# Side-chain replacements in a minibinder against a DUF11 domain-containing protein

The surface covered by the binder consisted of β-strands and neighbouring loops, where a tyrosine and several aliphatic side chains lay among arginines. It belonged to a DUF11 domain-containing protein from Pseudomonadota, of which the sequence used here may be a single domain. All structures and binding outcomes described below came from computation, and none was measured.

Target sequence: MLKTTAKFAALLAAGVLSSQAFAVLPTLTADPNANNAAYNGYNTGSYNNATAQPVIASPQLTNLISGNQSVPRAPAANNAALTSRVLVSVVGRDATGQEALSPITPQTQVASGNVLEYRGYITNQGSERVRNMKVTFDIPANMELISQADLEPARARGSVDGVNFQYMPLKMNVGGVLQDVPMSQYRAVQWEIPGLGLNEVAMVKYRLRVK

Starting minibinder, 67 residues: SKLEEVYESEDGTFFLFKLDGKEAFVVDIDEDGIAVVLPFSEEGKEAWKELAKKYKIKYKFLKMKKL

Backbone model:
Amino acid sequence: MLKTTAKFAALLAAGVLSSQAFAVLPTLTADPNANNAAYNGYNTGSYNNATAQPVIASPQLTNLISGNQSVPRAPAANNAALTSRVLVSVVGRDATGQEALSPITPQTQVASGNVLEYRGYITNQGSERVRNMKVTFDIPANMELISQADLEPARARGSVDGVNFQYMPLKMNVGGVLQDVPMSQYRAVQWEIPGLGLNEVAMVKYRLRVK
Amino acid sequence: SKLEEVYESEDGTFFLFKLDGKEAFVVDIDEDGIAVVLPFSEEGKEAWKELAKKYKIKYKFLKMKKL
């Protein structure tokens, strides 16, 4: 039987000890060259000699984690009381063949073709309602959107340059004909949230395929 | 019914639980040690209440903004 204090003390202690032990050292799984001390930014490893490189390289996991940490772009003006969390899961199948989500961990290995589901939770724990905020998720270079149908809420803006946003689906003019911009060209997605009251949380969701 | 922790953040402050294989709630531990809980169903909400009662956890529920 675990004592209540012991269980939640372990939660706090694990967080504190991890933070205090190393000032945000990424615990990257080694690519073959990074069994290395390069985790301190040393020998950044142009990964340039790729004749023996594994497809499930640590750089892909690093990009997934960084995308998780860099999302959302906080609303600038009134974000002191907003907190954000991003949960990333591998989309797979369970024993019955039904879709199943497996949250990723530092030990999770992902490969080209895998699909990841990102969930952003934005919480107002402040003393005032936050009016109109934008939640922006950058798409890592080694990842791509699959379908607008994966987005929740469905009404979202997209960008091909990470700066200029228009409601999805984006259009381009090809020979005088408007066509959809391929999802693979999107570099960011953005939601507008009309307001977030005290102790309210907004959830946004999208899926990326690992290139 | 079986309540399982299926995710814990690296700093140990954010958790996802499943109840009978379905996502039940997420929990964020604030700076004061209070659990800030978003249930995904009524079953998940009740499962959290049982857990919190058993371990005497201080908590509050969040309300999902419908978009």

In the starting model, binder residues Phe14, Leu38 and Phe40 gathered around target Tyr121, while Glu23 and Asp28 formed salt bridges with target Arg119 and Arg85, respectively. The binder's C-terminal segment made backbone hydrogen bonds with target Asn199 and Val201. A script chose the replacements, and each candidate was built from and compared with the baseline, the best design at that point.

## The C-terminal segment and the third strand

The first candidate had serine in place of Lys18 and glutamate in place of Lys63, and its predicted affinity was lower. Binder position 18 lost a marginal contact with target Leu101, whereas position 63 kept its backbone hydrogen bonds to target Asn199 and Val201. The binder shifted, moving its Lys65 from target Glu200 to Ile193, but these changes did not single out either replacement.

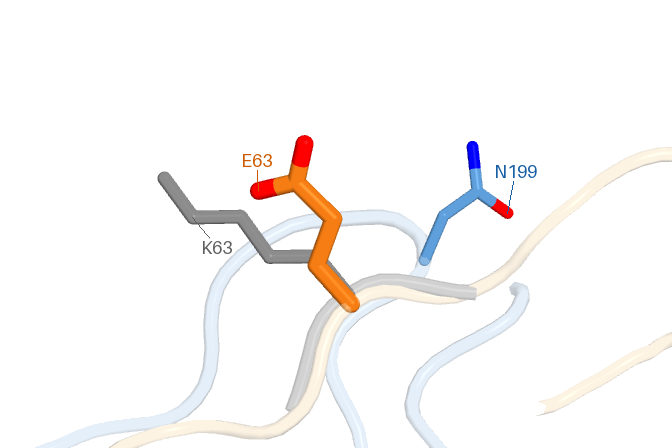
Glutamate in place of Lys63 near target Asn199, with the old binder overlaid on the new pose, the old side chain gray, the new one orange and target residues blue. Each close-up shows one of several predicted models, with close polar atoms joined by dashes; only those that persist from model to model count as bonds in the text.

Asparagine in place of Asp28 left predicted affinity about the same. The salt bridge to target Arg85 became a hydrogen bond, and binder Asp11 formed its own salt bridge with that arginine, which may have compensated for the lost charge. The starting design remained the baseline.

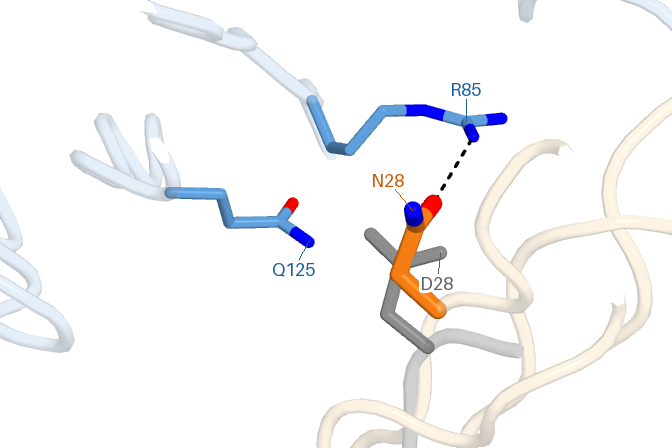
Asparagine in place of Asp28, with target Arg85 and Gln125.

## The helix and the strands

With asparagine in place of Tyr55, the predicted effect was neutral. Neither side chain at this position in the binder's helix touched the target consistently, so there was apparently little to lose.

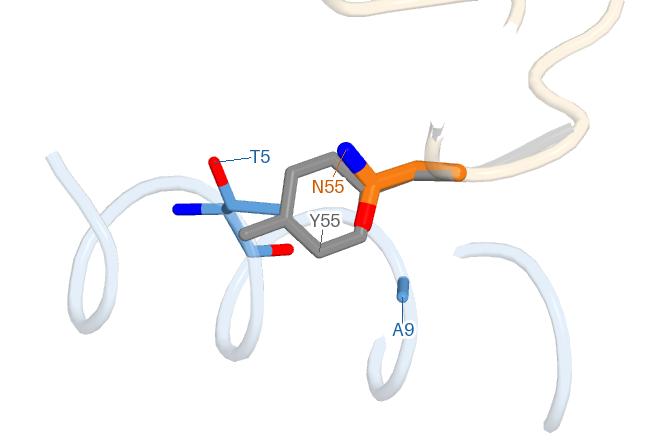
Asparagine in place of Tyr55, overlaid near target Thr5 and Ala9.

Glutamate in place of Tyr55 also made no appreciable difference to predicted affinity. The new side chain rested against target Leu11, while binder Lys65 lost contact with target Glu200. Neither replacement at position 55 was retained.

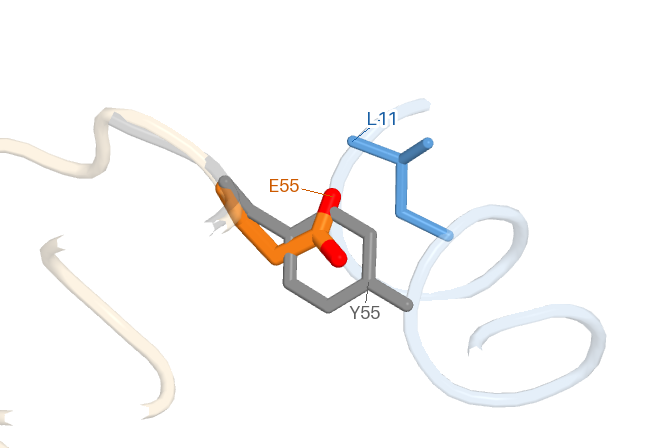
Glutamate in place of Tyr55, overlaid near target Leu11.

The next candidate combined leucine in place of Glu8, glycine in place of Lys60 and tyrosine in place of Leu62, and the modelled interaction got weaker. The binder sat differently, with its previously unengaged position 8 touching target Gln60 and forming a backbone hydrogen bond with target Ser46. Its Tyr62 kept the leucine's contacts and added a hydrogen bond to target Gln125, but Gly60 lost the lysine's hydrogen bond and packing with target Asn199. That loss, or glycine's flexibility within a strand, may have outweighed the gains.

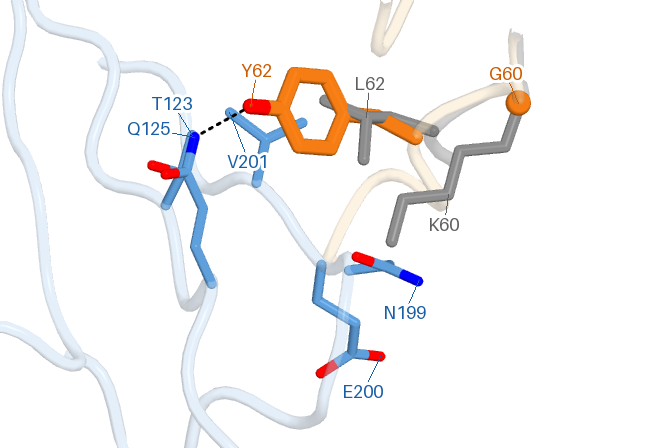
Tyrosine in place of Leu62 and glycine in place of Lys60, overlaid near target Thr123, Gln125, Asn199, Glu200 and Val201.

Leucine in place of Phe15, together with asparagine in place of Tyr55, left predicted affinity essentially unchanged. Binder position 15 exchanged one hydrophobic partner, target Leu11, for another, target Phe8, and Asn55 only grazed Leu11. The exchange appeared even, and the baseline stood.

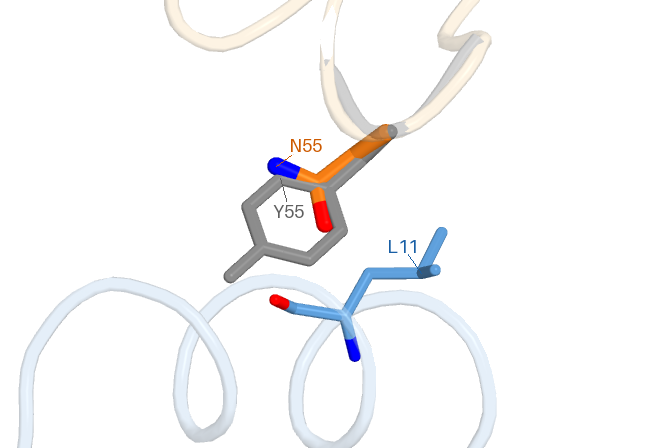
Asparagine in place of Tyr55, overlaid near target Leu11.

With isoleucine in place of Glu8, leucine in place of Val26 and glycine in place of Ala52, predicted affinity increased. Binder positions 8 and 52 had no lasting target contact before or after. Val26 had scarcely reached target Tyr121, whereas the longer leucine settled against it, although binder Phe14 left that tyrosine. Better hydrophobic cover of the ring was a plausible cause, but Leu26 was never tested alone. All three replacements entered the baseline.

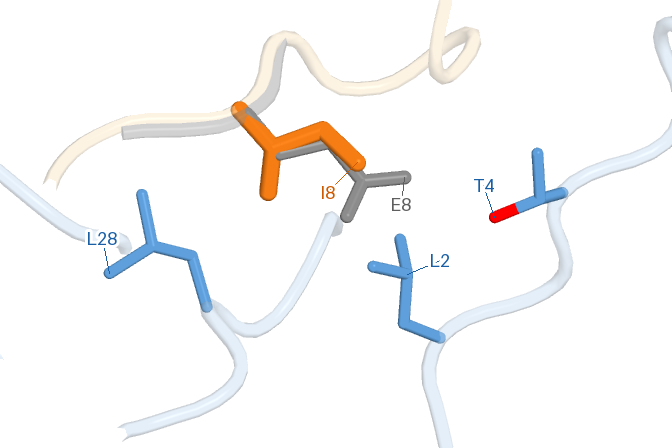
Isoleucine in place of Glu8, overlaid near target Leu2, Thr4 and Leu28.

## The first strand and the C-terminal loop

Arginine in place of Glu4, isoleucine in place of Glu10 and glutamine in place of Leu67 had a strongly negative predicted effect. In the baseline, binder Glu4 had brushed target Ala23 and Val24, Glu10 had lain against target Pro32, and Leu67 against target Pro153 and Ile193. The candidate could not be placed reliably, so its contacts were unknown. A polar glutamine might suit the leucine's nonpolar site poorly, but the other replacements could equally have been responsible.

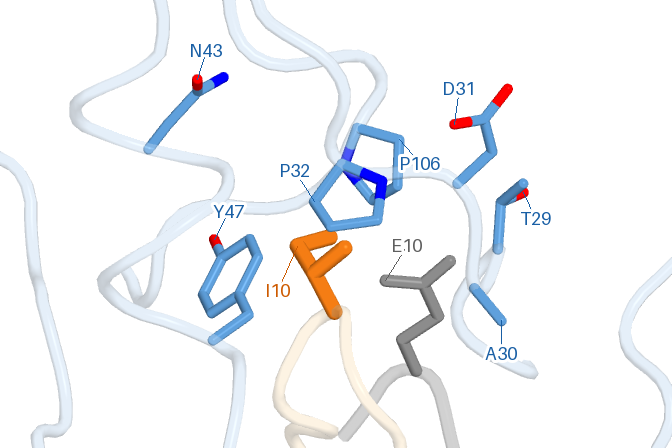
Isoleucine in place of Glu10, with the candidate superposed on the baseline pose near target residues including Asp31, Pro32, Tyr47 and Pro106.

A candidate carrying methionine in place of Tyr7, asparagine in place of Gly33 and phenylalanine in place of Leu62 had lower predicted affinity. Binder Tyr7 had rested on target Leu87 and Pro103, whereas methionine only skimmed target Val16 and Pro103. Position 33 lost a faint contact with target Phe8. Phe62 gave up target Thr123 for Gln125 and Glu200, and binder Met64 came away from target Val201. Looser packing at either end of the chain could have accounted for the decrease.

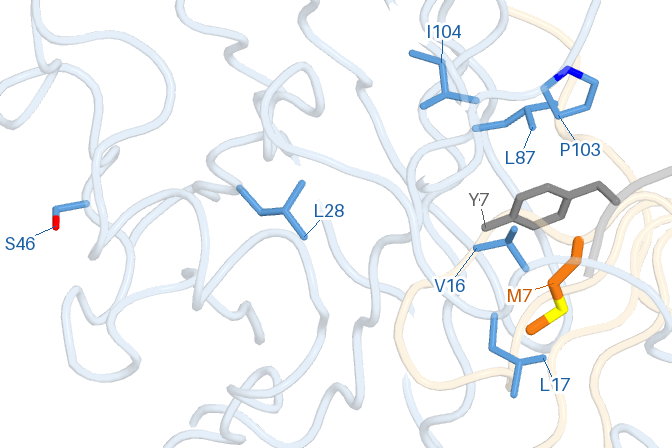
Methionine in place of Tyr7, with target residues including Val16, Leu87 and Pro103.

## The face of the binder's sheet

With leucine in place of Ile8, proline in place of Glu23 and methionine in place of Phe61, the modelled interaction got much weaker. The binder adopted another orientation, in which its Leu8 gained contact with target Leu87 and position 61 lost a light touch on target Asn199. The salt bridge from position 23 to target Arg119 also disappeared. Proline lacks both the charge and a backbone amide hydrogen, making it a likely contributor, although this candidate did not isolate it.

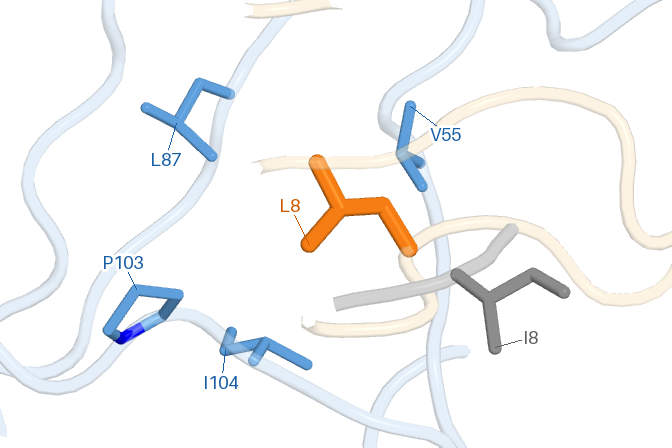
Leucine in place of Ile8, overlaid near target Val55, Leu87, Pro103 and Ile104.

Leucine in place of Phe17 decreased predicted affinity. The phenylalanine had made no persistent target contact, while the leucine met target Leu87 and Tyr121 in a different binding arrangement. These added contacts did not explain the result; perhaps the ring had supported the binder's own fold.

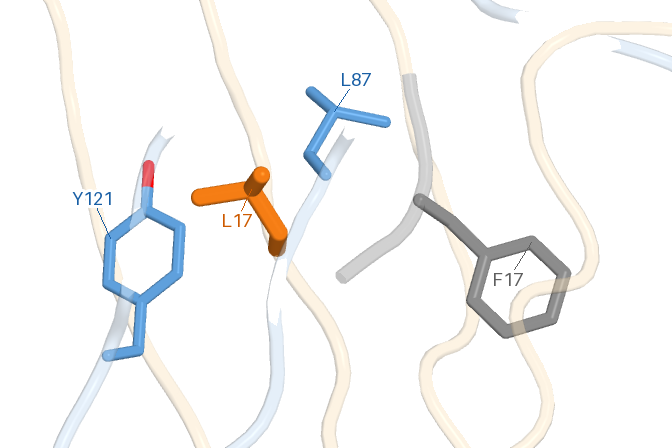
Leucine in place of Phe17, overlaid near target Leu87 and Tyr121.

When proline in place of Glu23 was tested alone, predicted affinity was far lower. The salt bridge with target Arg119 was again lost, and new contacts from binder Trp48, Met64 and Leu67 to target Phe8, Tyr121 and Ala202, respectively, did not compensate. This replacement therefore sufficed for a large penalty, although loss of charge could not be separated from possible distortion of the strand.

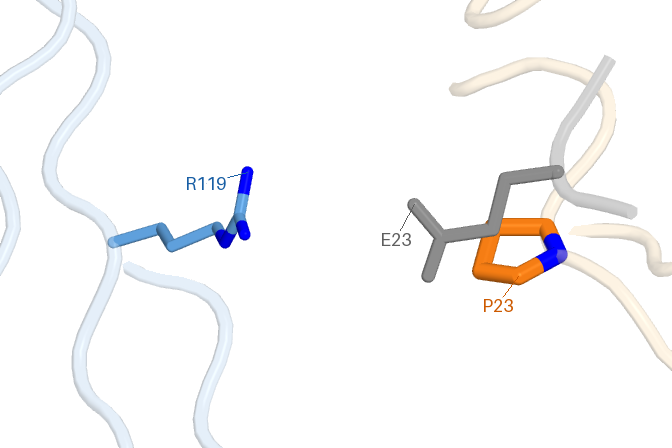
Proline in place of Glu23, with target Arg119.

For lysine in place of both Ile8 and Leu38, the predicted effect was negative. Binder position 8 still had no stable partner, and Lys38 lay against target Tyr121 and Val201 as the leucine had. Placing a charge on that largely nonpolar patch may have carried a desolvation cost, but the two replacements were not separated.

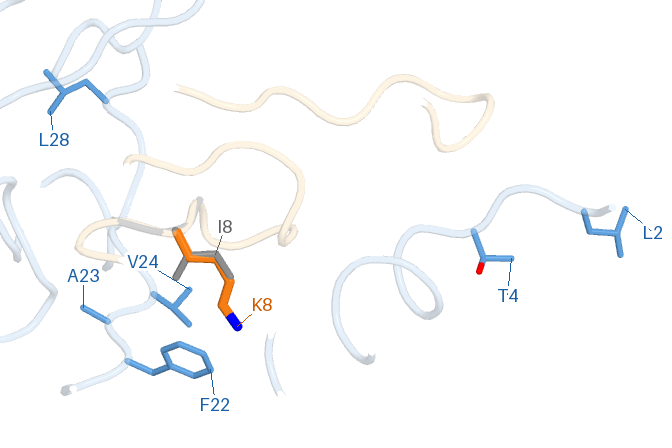
Lysine in place of Ile8, with target residues including Leu2, Phe22, Val24 and Leu28.

Asparagine in place of Glu10 and tyrosine in place of Phe14 sharply decreased predicted affinity. In a different pose, binder position 10 left target Pro32 for a glancing contact with Pro54, and position 14 no longer lay against target Arg85. The added hydroxyl may have been hard to accommodate, or the altered loop may have repositioned the strand. The baseline remained the design with Ile8, Leu26 and Gly52.

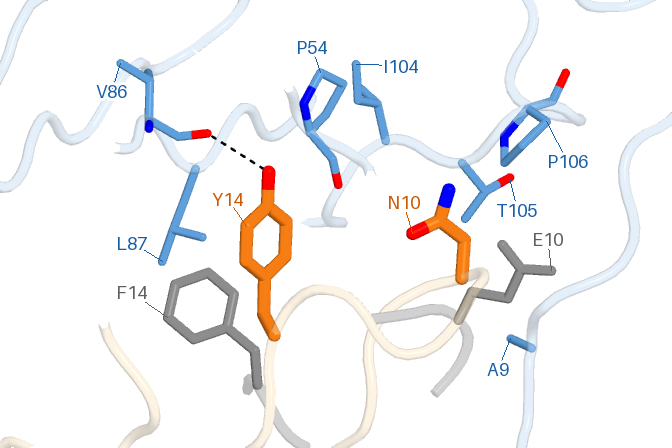
Asparagine in place of Glu10 and tyrosine in place of Phe14, with target residues including Pro54, Leu87 and Pro106.

With asparagine in place of Val36, predicted affinity was higher. The valine had pressed against target Gln125, whereas the asparagine hardly reached it after the binder shifted. A polar side chain may have suited the surroundings of that glutamine better, although no new hydrogen bond appeared to explain the gain. Asn36 was carried forward.

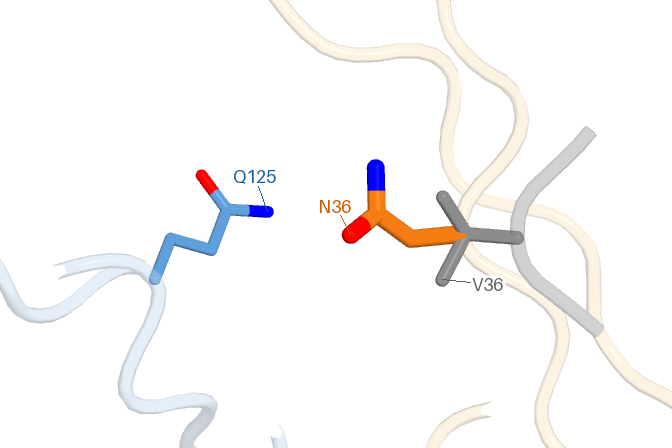
Asparagine in place of Val36, with target Gln125.

Glutamine in place of Glu5 and lysine in place of Asp32 made the modelled interaction stronger. Binder Glu5 had lacked a regular partner, while Gln5, whose amide can both donate and accept, formed a hydrogen bond with target Ser58. Position 32 had no consistent contact in either form. The new bond offered one explanation and the binder's reduced negative charge another. Both replacements were kept.

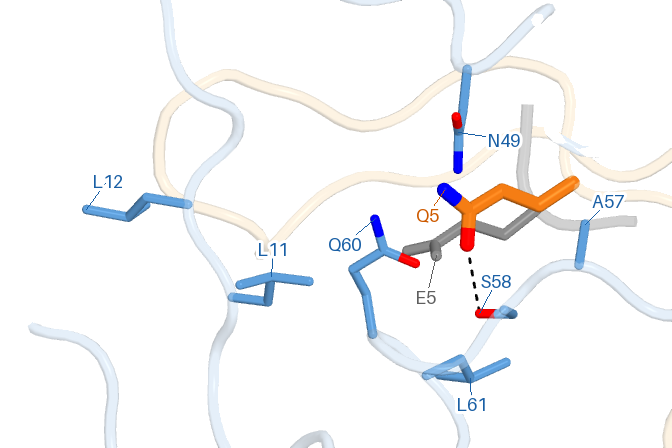
Glutamine in place of Glu5, with target residues including Asn49, Ser58, Gln60 and Leu61.

## The interface as a whole

The best design overall carried Gln5, Ile8, Leu26, Lys32, Asn36 and Gly52, and its predicted affinity was far higher than that of the starting design.

Final sequence: SKLEQVYISEDGTFFLFKLDGKEAFLVDIDEKGIANVLPFSEEGKEAWKELGKKYKIKYKFLKMKKL

Its interface was modelled with confidence. Binder Ile8, Phe15 and Phe17 now lay against the target stretch containing Gln60, Leu61 and Leu64, and binder Asp28 formed salt bridges with both Arg73 and Arg85 of the target.

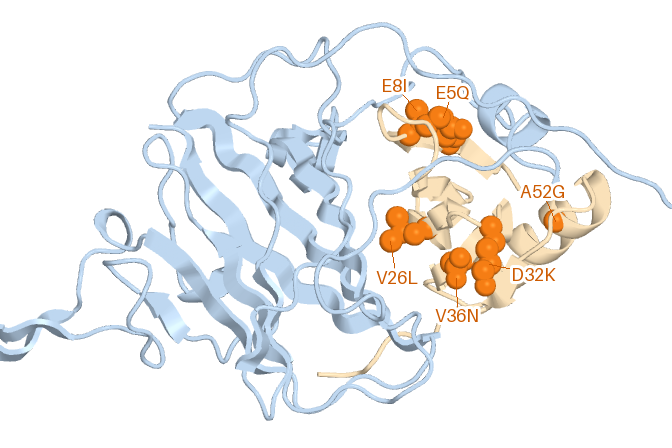
The final complex, with the target pale blue, the binder pale orange and side chains that differ from the start as orange spheres.

The predictions favored a hydrophobic centre, with binder Leu26, Leu38 and Phe40 on target Tyr121, flanked by Tyr7 on target Leu87 and Pro103 and by Phe14 on target Arg85. They favored glutamate over proline at position 23, opposite target Arg119, while position 28 accepted either an acid or an amide. The preferred C-terminal segment kept its backbone pairing with target Asn199 and Val201, a hydrogen-bonding lysine at 60 and leucines at 62 and 67. Asparagine was favored at 36, as was glutamine at 5 when paired with Lys32, and position 55 was tolerant. The clearest replacements to avoid were proline at 23 and leucine at 17. On the weaker evidence of combined replacements, the predictions also disfavored a charge at 38, glycine at 60, aromatic rings at 62, a polar residue at 67, and giving up Tyr7, Glu10 or Phe14.